Side-chain choices in a minibinder for hydroxysteroid dehydrogenase-like protein 2

How can a small helical protein cover a patch of oily side chains while also accommodating the polar groups among them? This site on hydroxysteroid dehydrogenase-like protein 2, from Bacteroidota, poses that problem by mixing phenylalanine, methionine, valine and leucine with amides and hydroxyls.

Target sequence: MNVREFLMDLPSKISPEAIEGKESLFHFLISGEEGGNFTARIKDGKAEVIEGLEDEPKCVIKTSDSVFSKILSGKQNPQMAVFTGKLKISNLSEMMKFAKVLGLM

Starting binder, 65 residues: MTEEEQIEEAARLIEQMIADGDPLGEDSLRTFESAIEAARDDEAKAIMVEIAVNAVALYRRQRAQ

Predicted starting complex, target first:
Amino acid sequence: MNVREFLMDLPSKISPEAIEGKESLFHFLISGEEGGNFTARIKDGKAEVIEGLEDEPKCVIKTSDSVFSKILSGKQNPQMAVFTGKLKISNLSEMMKFAKVLGLM
Amino acid sequence: MTEEEQIEEAARLIEQMIADGDPLGEDSLRTFESAIEAARDDEAKAIMVEIAVNAVALYRRQRAQ
């Protein structure tokens, strides 16, 4: 699965009920030729993802395109990736609130 | 068990991976210690402990197969 395509399509996949009443902002720093930098904003029951880094993030998620792709396809356990340093998360509490909707569960 | 005791237990599990010669052990211990040091609050520490415990359990299950 292409990381860019997943992240850019994420707002269309998130149920408003899953994020109702929640507010957050994430930066995704995905290394590799198929990666990129993305901002995911959650507010007012809506999600928005853009290319580039905007605003002040509550949580920064840093990994490689290959690791993220494997997590999304079920080939890499995300807790193991954090444990081994392949997936770096600056705010674990914030990430855990949104892990399912961000594809990190 | 106190938070500090939970952290020490998780570290001991990772140290056992190192003693067993697992190539992931040293990197994982460094990652765990850095994450605990950088944690913003007790909730973040508890999450990292949970991650470490679950990852060690997964590692052991894979080796047993």

At the start, all three binder helices gather around the target's F83, and helix 3 also runs past the target's Q79, M80, V82 and L92. Each variant is made from and compared with the template, meaning the best design so far. All structures and binding effects described here are computed, and none is measured.

1. Is the D27I variant a weaker or stronger partner for the target? Much weaker, the prediction says. D27, on binder helix 2, has no lasting contact with the target, yet with isoleucine there the binder cannot be placed reliably. The contacts do not explain the loss, and the template keeps D27.

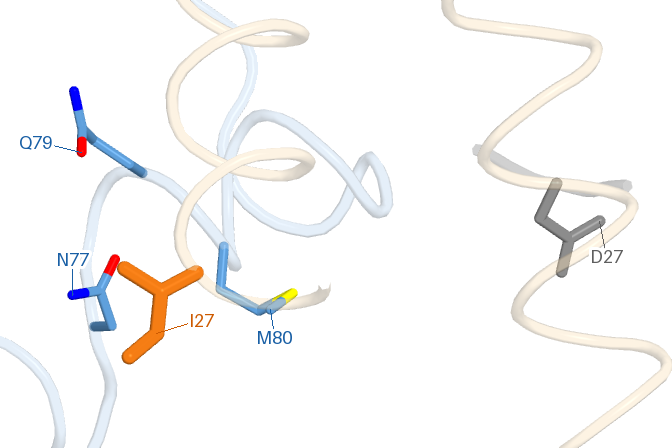
D27I laid onto the template's pose near target N77, Q79 and M80, with the old side chain gray, the new one orange and target residues blue. These views use one predicted model apiece and draw its polar contacts as dashes; the description keeps to bonds found in a majority of the models.

2. How would binding shift if the binder took on S28W? It is predicted to weaken sharply. The small S28 of helix 2 rests against the target's F83, whereas the tryptophan variant has no dependable bound arrangement. A double ring may be hard to fit so close to F83. Serine stays.

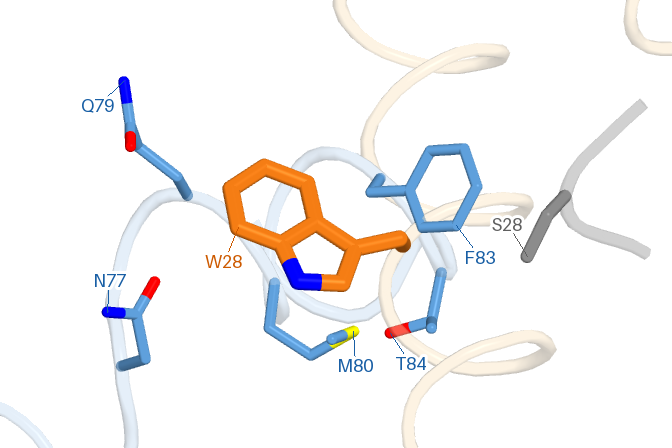
S28W laid onto the template's pose, with target N77, Q79, M80, F83 and T84.

3. Would Y59A hurt how this binder sticks to the target? Yes, it is predicted to hurt badly. Y59 on helix 3 only grazes the target's M80, but cutting it back to alanine leaves the binder's position uncertain. So faint a contact hardly accounts for the loss. The edit is dropped.

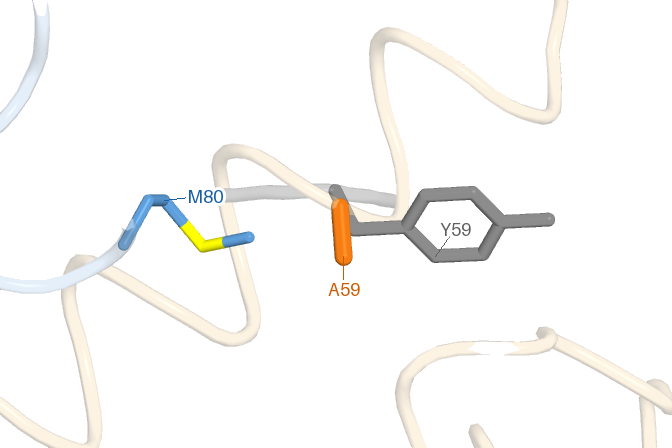
Y59A beside target M80.

4. Does S28M together with A52M make a weaker or stronger partner? A far weaker one, as modelled. S28 on helix 2 and A52 on helix 3 both lie against the target's F83, and with two methionines no clear complex emerges. The longer chains may fill the space the ring needs, though neither can be blamed alone. Neither is kept.

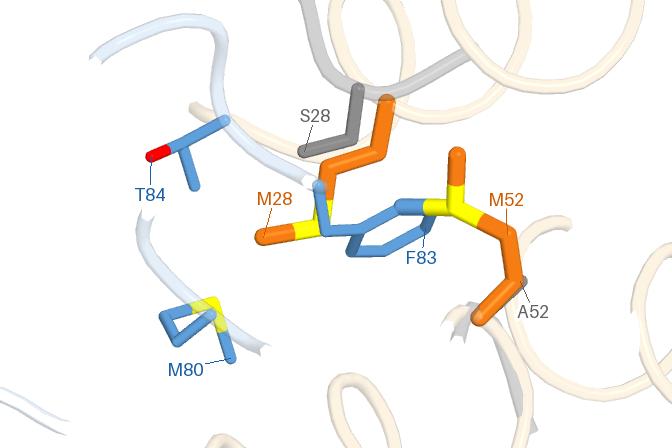
S28M and A52M with target M80, F83 and T84.

5. How would binding shift with A35Y? It is expected to strengthen greatly. A35 on helix 2 makes no regular contact, while tyrosine reaches the target's V82 and L92 and hydrogen-bonds to the backbone of its I89. A ring that covers nonpolar surface and carries a hydroxyl plausibly outweighs the lost contact between binder M48 and target V82. Y35 enters the template.

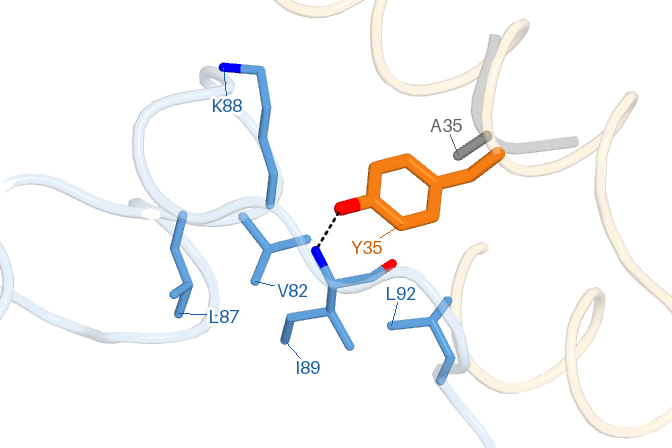
A35Y with target V82, L87, K88, I89 and L92.

6. Would E3L hurt the binder's hold? No, it is predicted to help, actually. Neither glutamate nor leucine at this helix 1 position keeps in touch with the target. Binder M48 regains its contact with target V82, but any link to the edit is indirect, and the reason for the gain is unclear. L3 is carried forward.

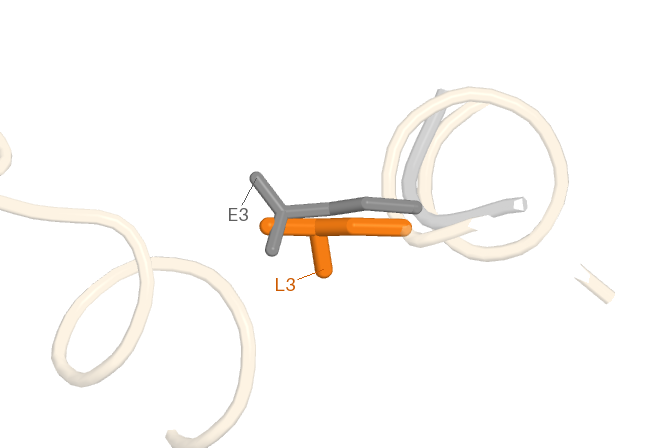
E3L, with no target residue close enough to draw.

7. Is the M17F variant a weaker or stronger partner? Weaker, by prediction. M17 on helix 1 nestles against the target's F83, which the new phenylalanine only brushes. A flexible methionine probably follows the target's ring more closely than a second rigid ring can. The template keeps M17.

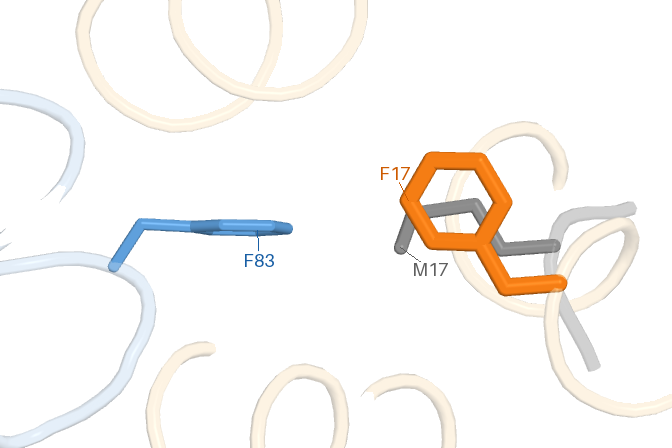
M17F beside target F83.

8. How would binding respond to S28Y? It is expected to weaken. Serine at this helix 2 position meets the target's F83, and tyrosine meets both F83 and T84. Touching more of the target need not mean fitting it better, and the ring may crowd this spot. The edit is set aside.

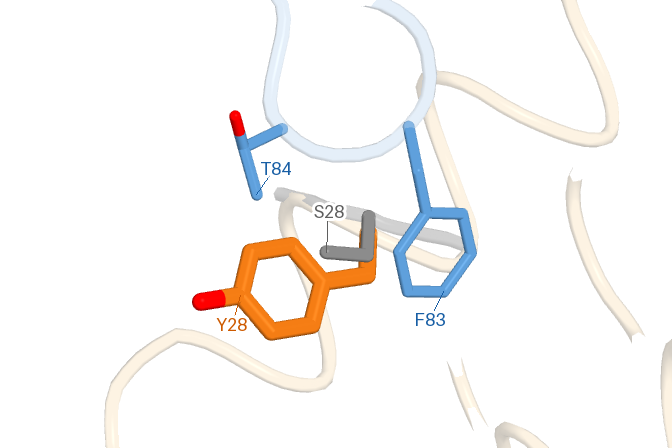
S28Y with target F83 and T84.

9. Would E43Q with M48V hurt binding? Yes, the predicted loss is large. On helix 3, position 43 gives up a faint contact with target S93, and V48 only skims target L92 where methionine lies against both V82 and L92. Binder I51 picks up L92, while binder R40 leaves target N91. Valine's shorter reach is a plausible cause, but the edits are not separated. Both are dropped.

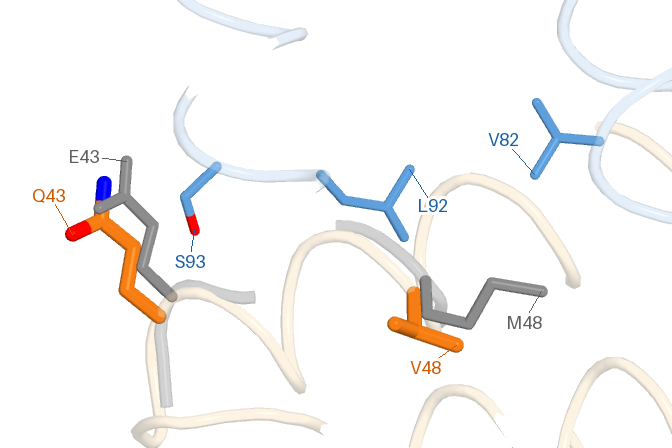
M48V and E43Q with target V82, L92 and S93.

10. Is a variant with both D27I and Y59D a weaker or stronger partner? Stronger, the computation suggests. On helix 2, I27 lightly touches the target's F83 and T84 where aspartate has no stable contact, and on helix 3, D59 grazes target M80 as tyrosine does. Binder L24 settles against target T84, while binder M48 loses V82.

Since D27I alone fares very poorly in variant 1, its effect seems to depend on Y59D or on the Y35 and L3 now present. Neither edit earns separate credit, and both join the template.

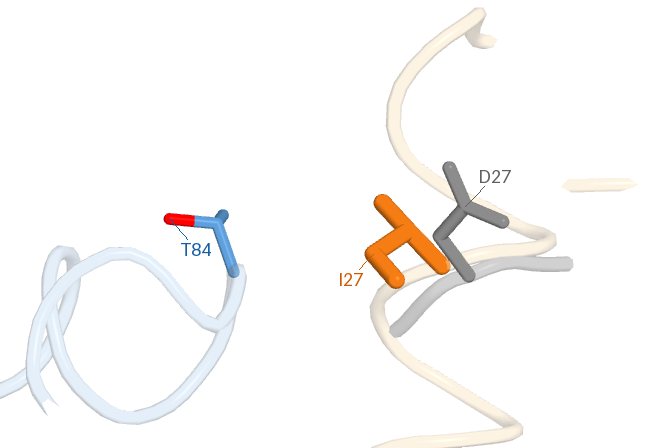
D27I beside target T84.

11. How would binding shift if the binder took on Y35V? It is predicted to fall steeply. Valine on helix 2 keeps just a trace of contact with target L92, losing V82 and the hydrogen bond to the I89 backbone. Other contacts rearrange: binder M17 leaves F83 and N54 leaves Q79, while binder M48, A55 and D59 gain F83, Q79 and M80, respectively. Tyrosine's reach and hydroxyl appear to matter, and Y35 stays.

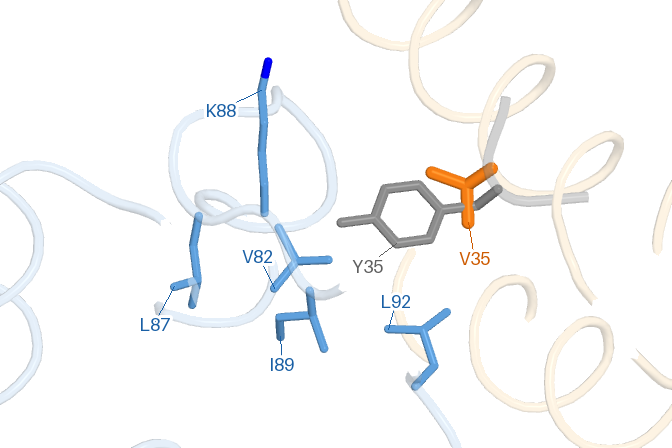
Y35V with target V82, L87, K88, I89 and L92.

12. Would L58Y hurt how the binder sticks? No, no real effect is predicted. Leucine and tyrosine at this helix 3 position both cover the target's N77 and M80, and binder D59 now sits more firmly against M80. The spot seems open enough for either side chain. The template retains L58.

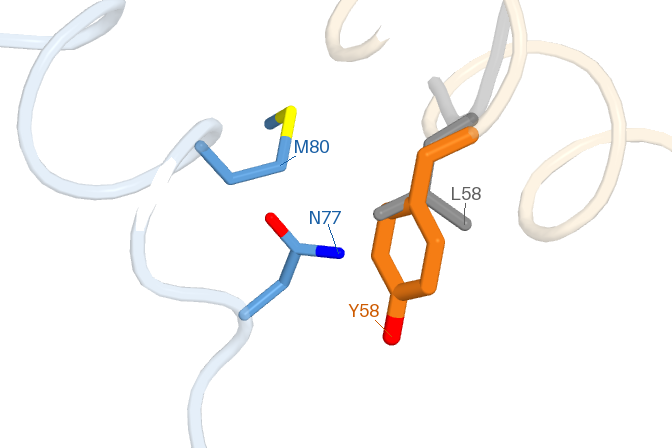
L58Y with target N77 and M80.

13. Is the N54E variant a weaker or stronger partner? Apparently neither, as modelled. Asparagine on helix 3 lies against the target's Q79 and hydrogen-bonds to it, and glutamate does the same. Both can accept a hydrogen bond from a glutamine amide, which may explain the tie. N54 remains.

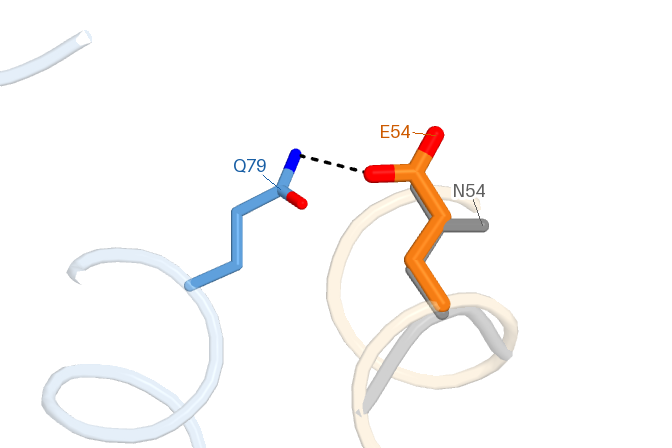
N54E beside target Q79.

14. How would binding change with M48W and V56W together? It is expected to weaken severely. These helix 3 residues meet the target's L92 and F83, respectively, and with two tryptophans no trustworthy placement is found. Excess bulk at either or both positions may keep the surfaces apart. Neither edit is kept.

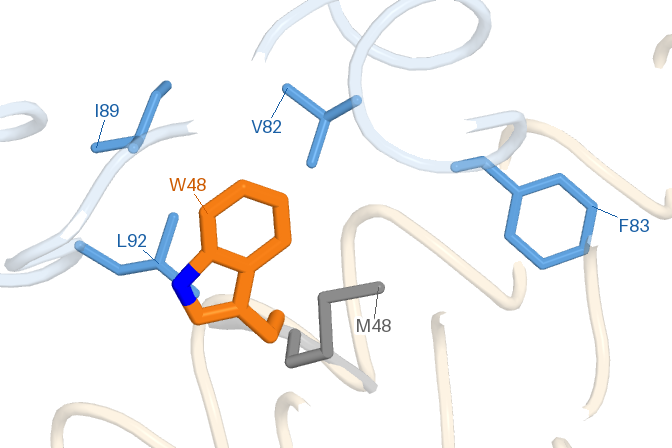
M48W laid onto the template's pose, with target V82, F83, I89 and L92.

15. Would I14V loosen the binder's grip? No, predicted binding is about the same. Valine is one carbon smaller than isoleucine but still reaches the target's F83 from helix 1, so this side of the pocket seems to tolerate a small trim. The template keeps I14.

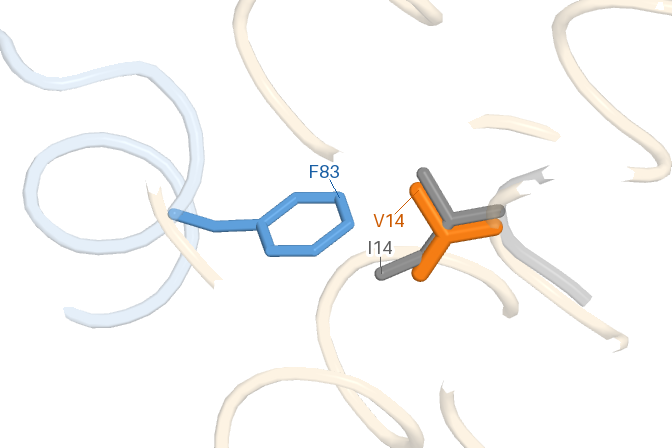
I14V beside target F83.

16. Does S28A with L58Y make a weaker or stronger partner? Neither, according to the prediction. A28 on helix 2 preserves serine's contact with target F83, and Y58 on helix 3 preserves leucine's with N77 and M80. Binder M48 gains V82 and D59 gains M80, without net benefit. As L58Y alone is also neutral, the serine hydroxyl looks dispensable. The template is unchanged.

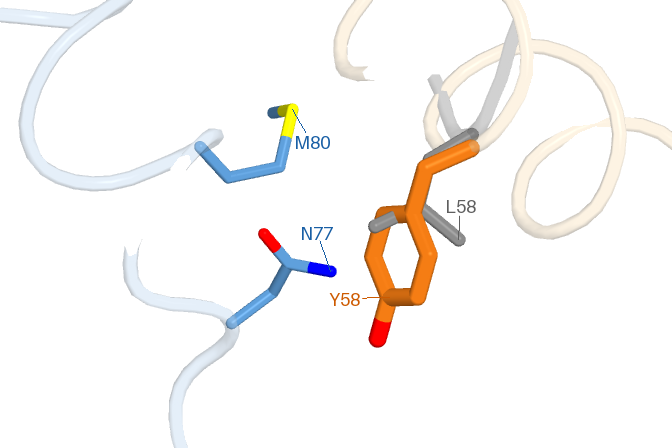
L58Y with target N77 and M80.

17. How would binding shift with M17L plus A55N? A large drop is predicted. M17 on helix 1 meets the target's F83, and A55 on helix 3 meets its M80 and F83, but the variant has no well-defined bound position. A larger, polar amide may suit those oily neighbors poorly, although leucine could also contribute. Both edits are left out.

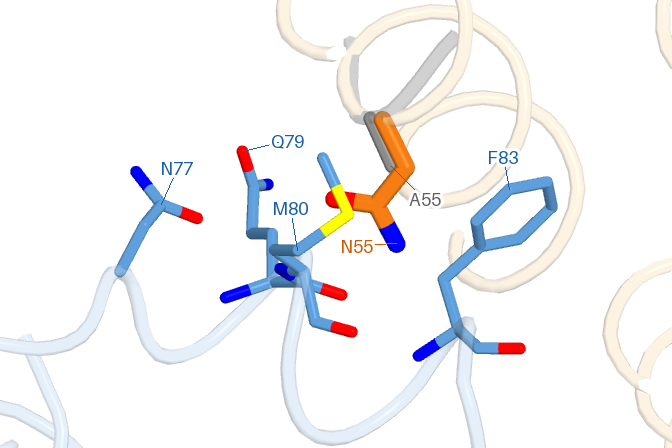
A55N laid onto the template's pose, with target N77, Q79, M80 and F83.

18. Would E15R with E43R hurt binding? No, little change is expected. Position 15 on helix 1 makes no persistent contact either way. On helix 3, R43 brushes target S93 as glutamate does and also just reaches K97. Both charge reversals are probably too peripheral to matter, and the glutamates stay.

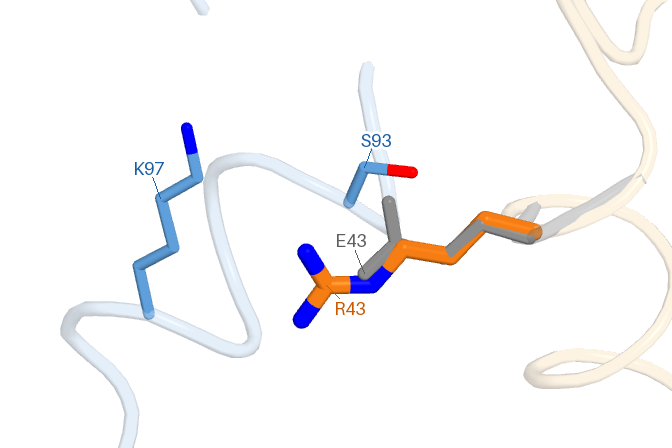
E43R with target S93 and K97.

19. Is the S28V variant a weaker or stronger partner? Far weaker, in the modelled complex. Valine on helix 2 adds target M80 to serine's contact with F83, but the binder shifts. Its L24 gains M80, its I51 gains F83, and its T31 hydrogen-bonds to the F83 backbone. In exchange, binder I14 and M17 leave F83, and Y35 loses its bond to target I89. Branching next to the backbone may push the binder out of position. S28 is retained.

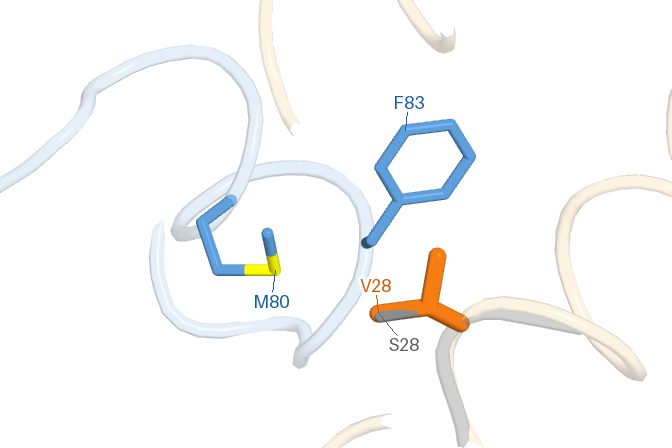
S28V with target M80 and F83, the old binder laid onto the new pose.

The best design overall is variant 10, which carries E3L, D27I, A35Y and Y59D. It is predicted to bind far better than the start, and its interface is modelled with confidence.

Final sequence: MTLEEQIEEAARLIEQMIADGDPLGEISLRTFESYIEAARDDEAKAIMVEIAVNAVALDRRQRAQ

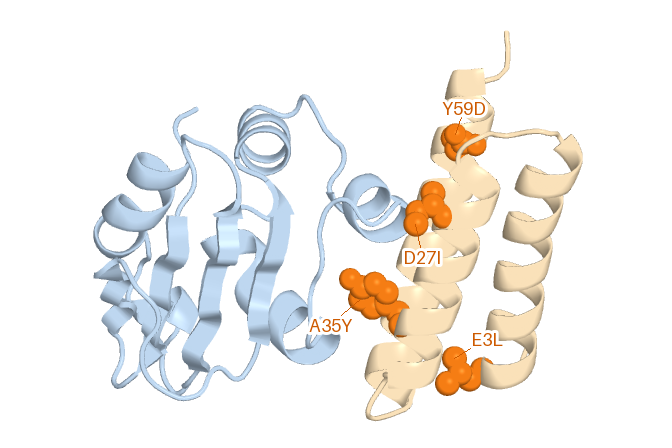
The whole final complex, with the target pale blue, the binder pale orange and side chains that differ from the start as orange spheres.

What does this target want from a binder? The predictions favor a largely nonpolar pocket for its F83, lined by binder I14, M17, S28, T31, A52, A55 and V56. Position 28 does best small, as serine or alanine, position 17 prefers methionine to phenylalanine, and position 14 accepts isoleucine or valine. The clearest predicted gain comes from tyrosine at binder position 35, which covers target V82 and L92 and bonds to the I89 backbone.

Along binder helix 3, the favored design keeps nonpolar I47, M48 and I51, a hydrogen-bonding side chain at 54 for target Q79, and leucine or tyrosine at 58. L3 and the pairing of I27 with D59 are also favored, for reasons the contacts leave unclear, although D27I or Y59A alone does badly in the starting design.

The predictions argue against shortening Y35 to valine and against bulky or branched side chains at 28, where shape seems to count as well as size. On the less direct evidence of paired edits, they also discourage enlarging 52 or 56, putting an amide at 55, and replacing M48 with valine or tryptophan.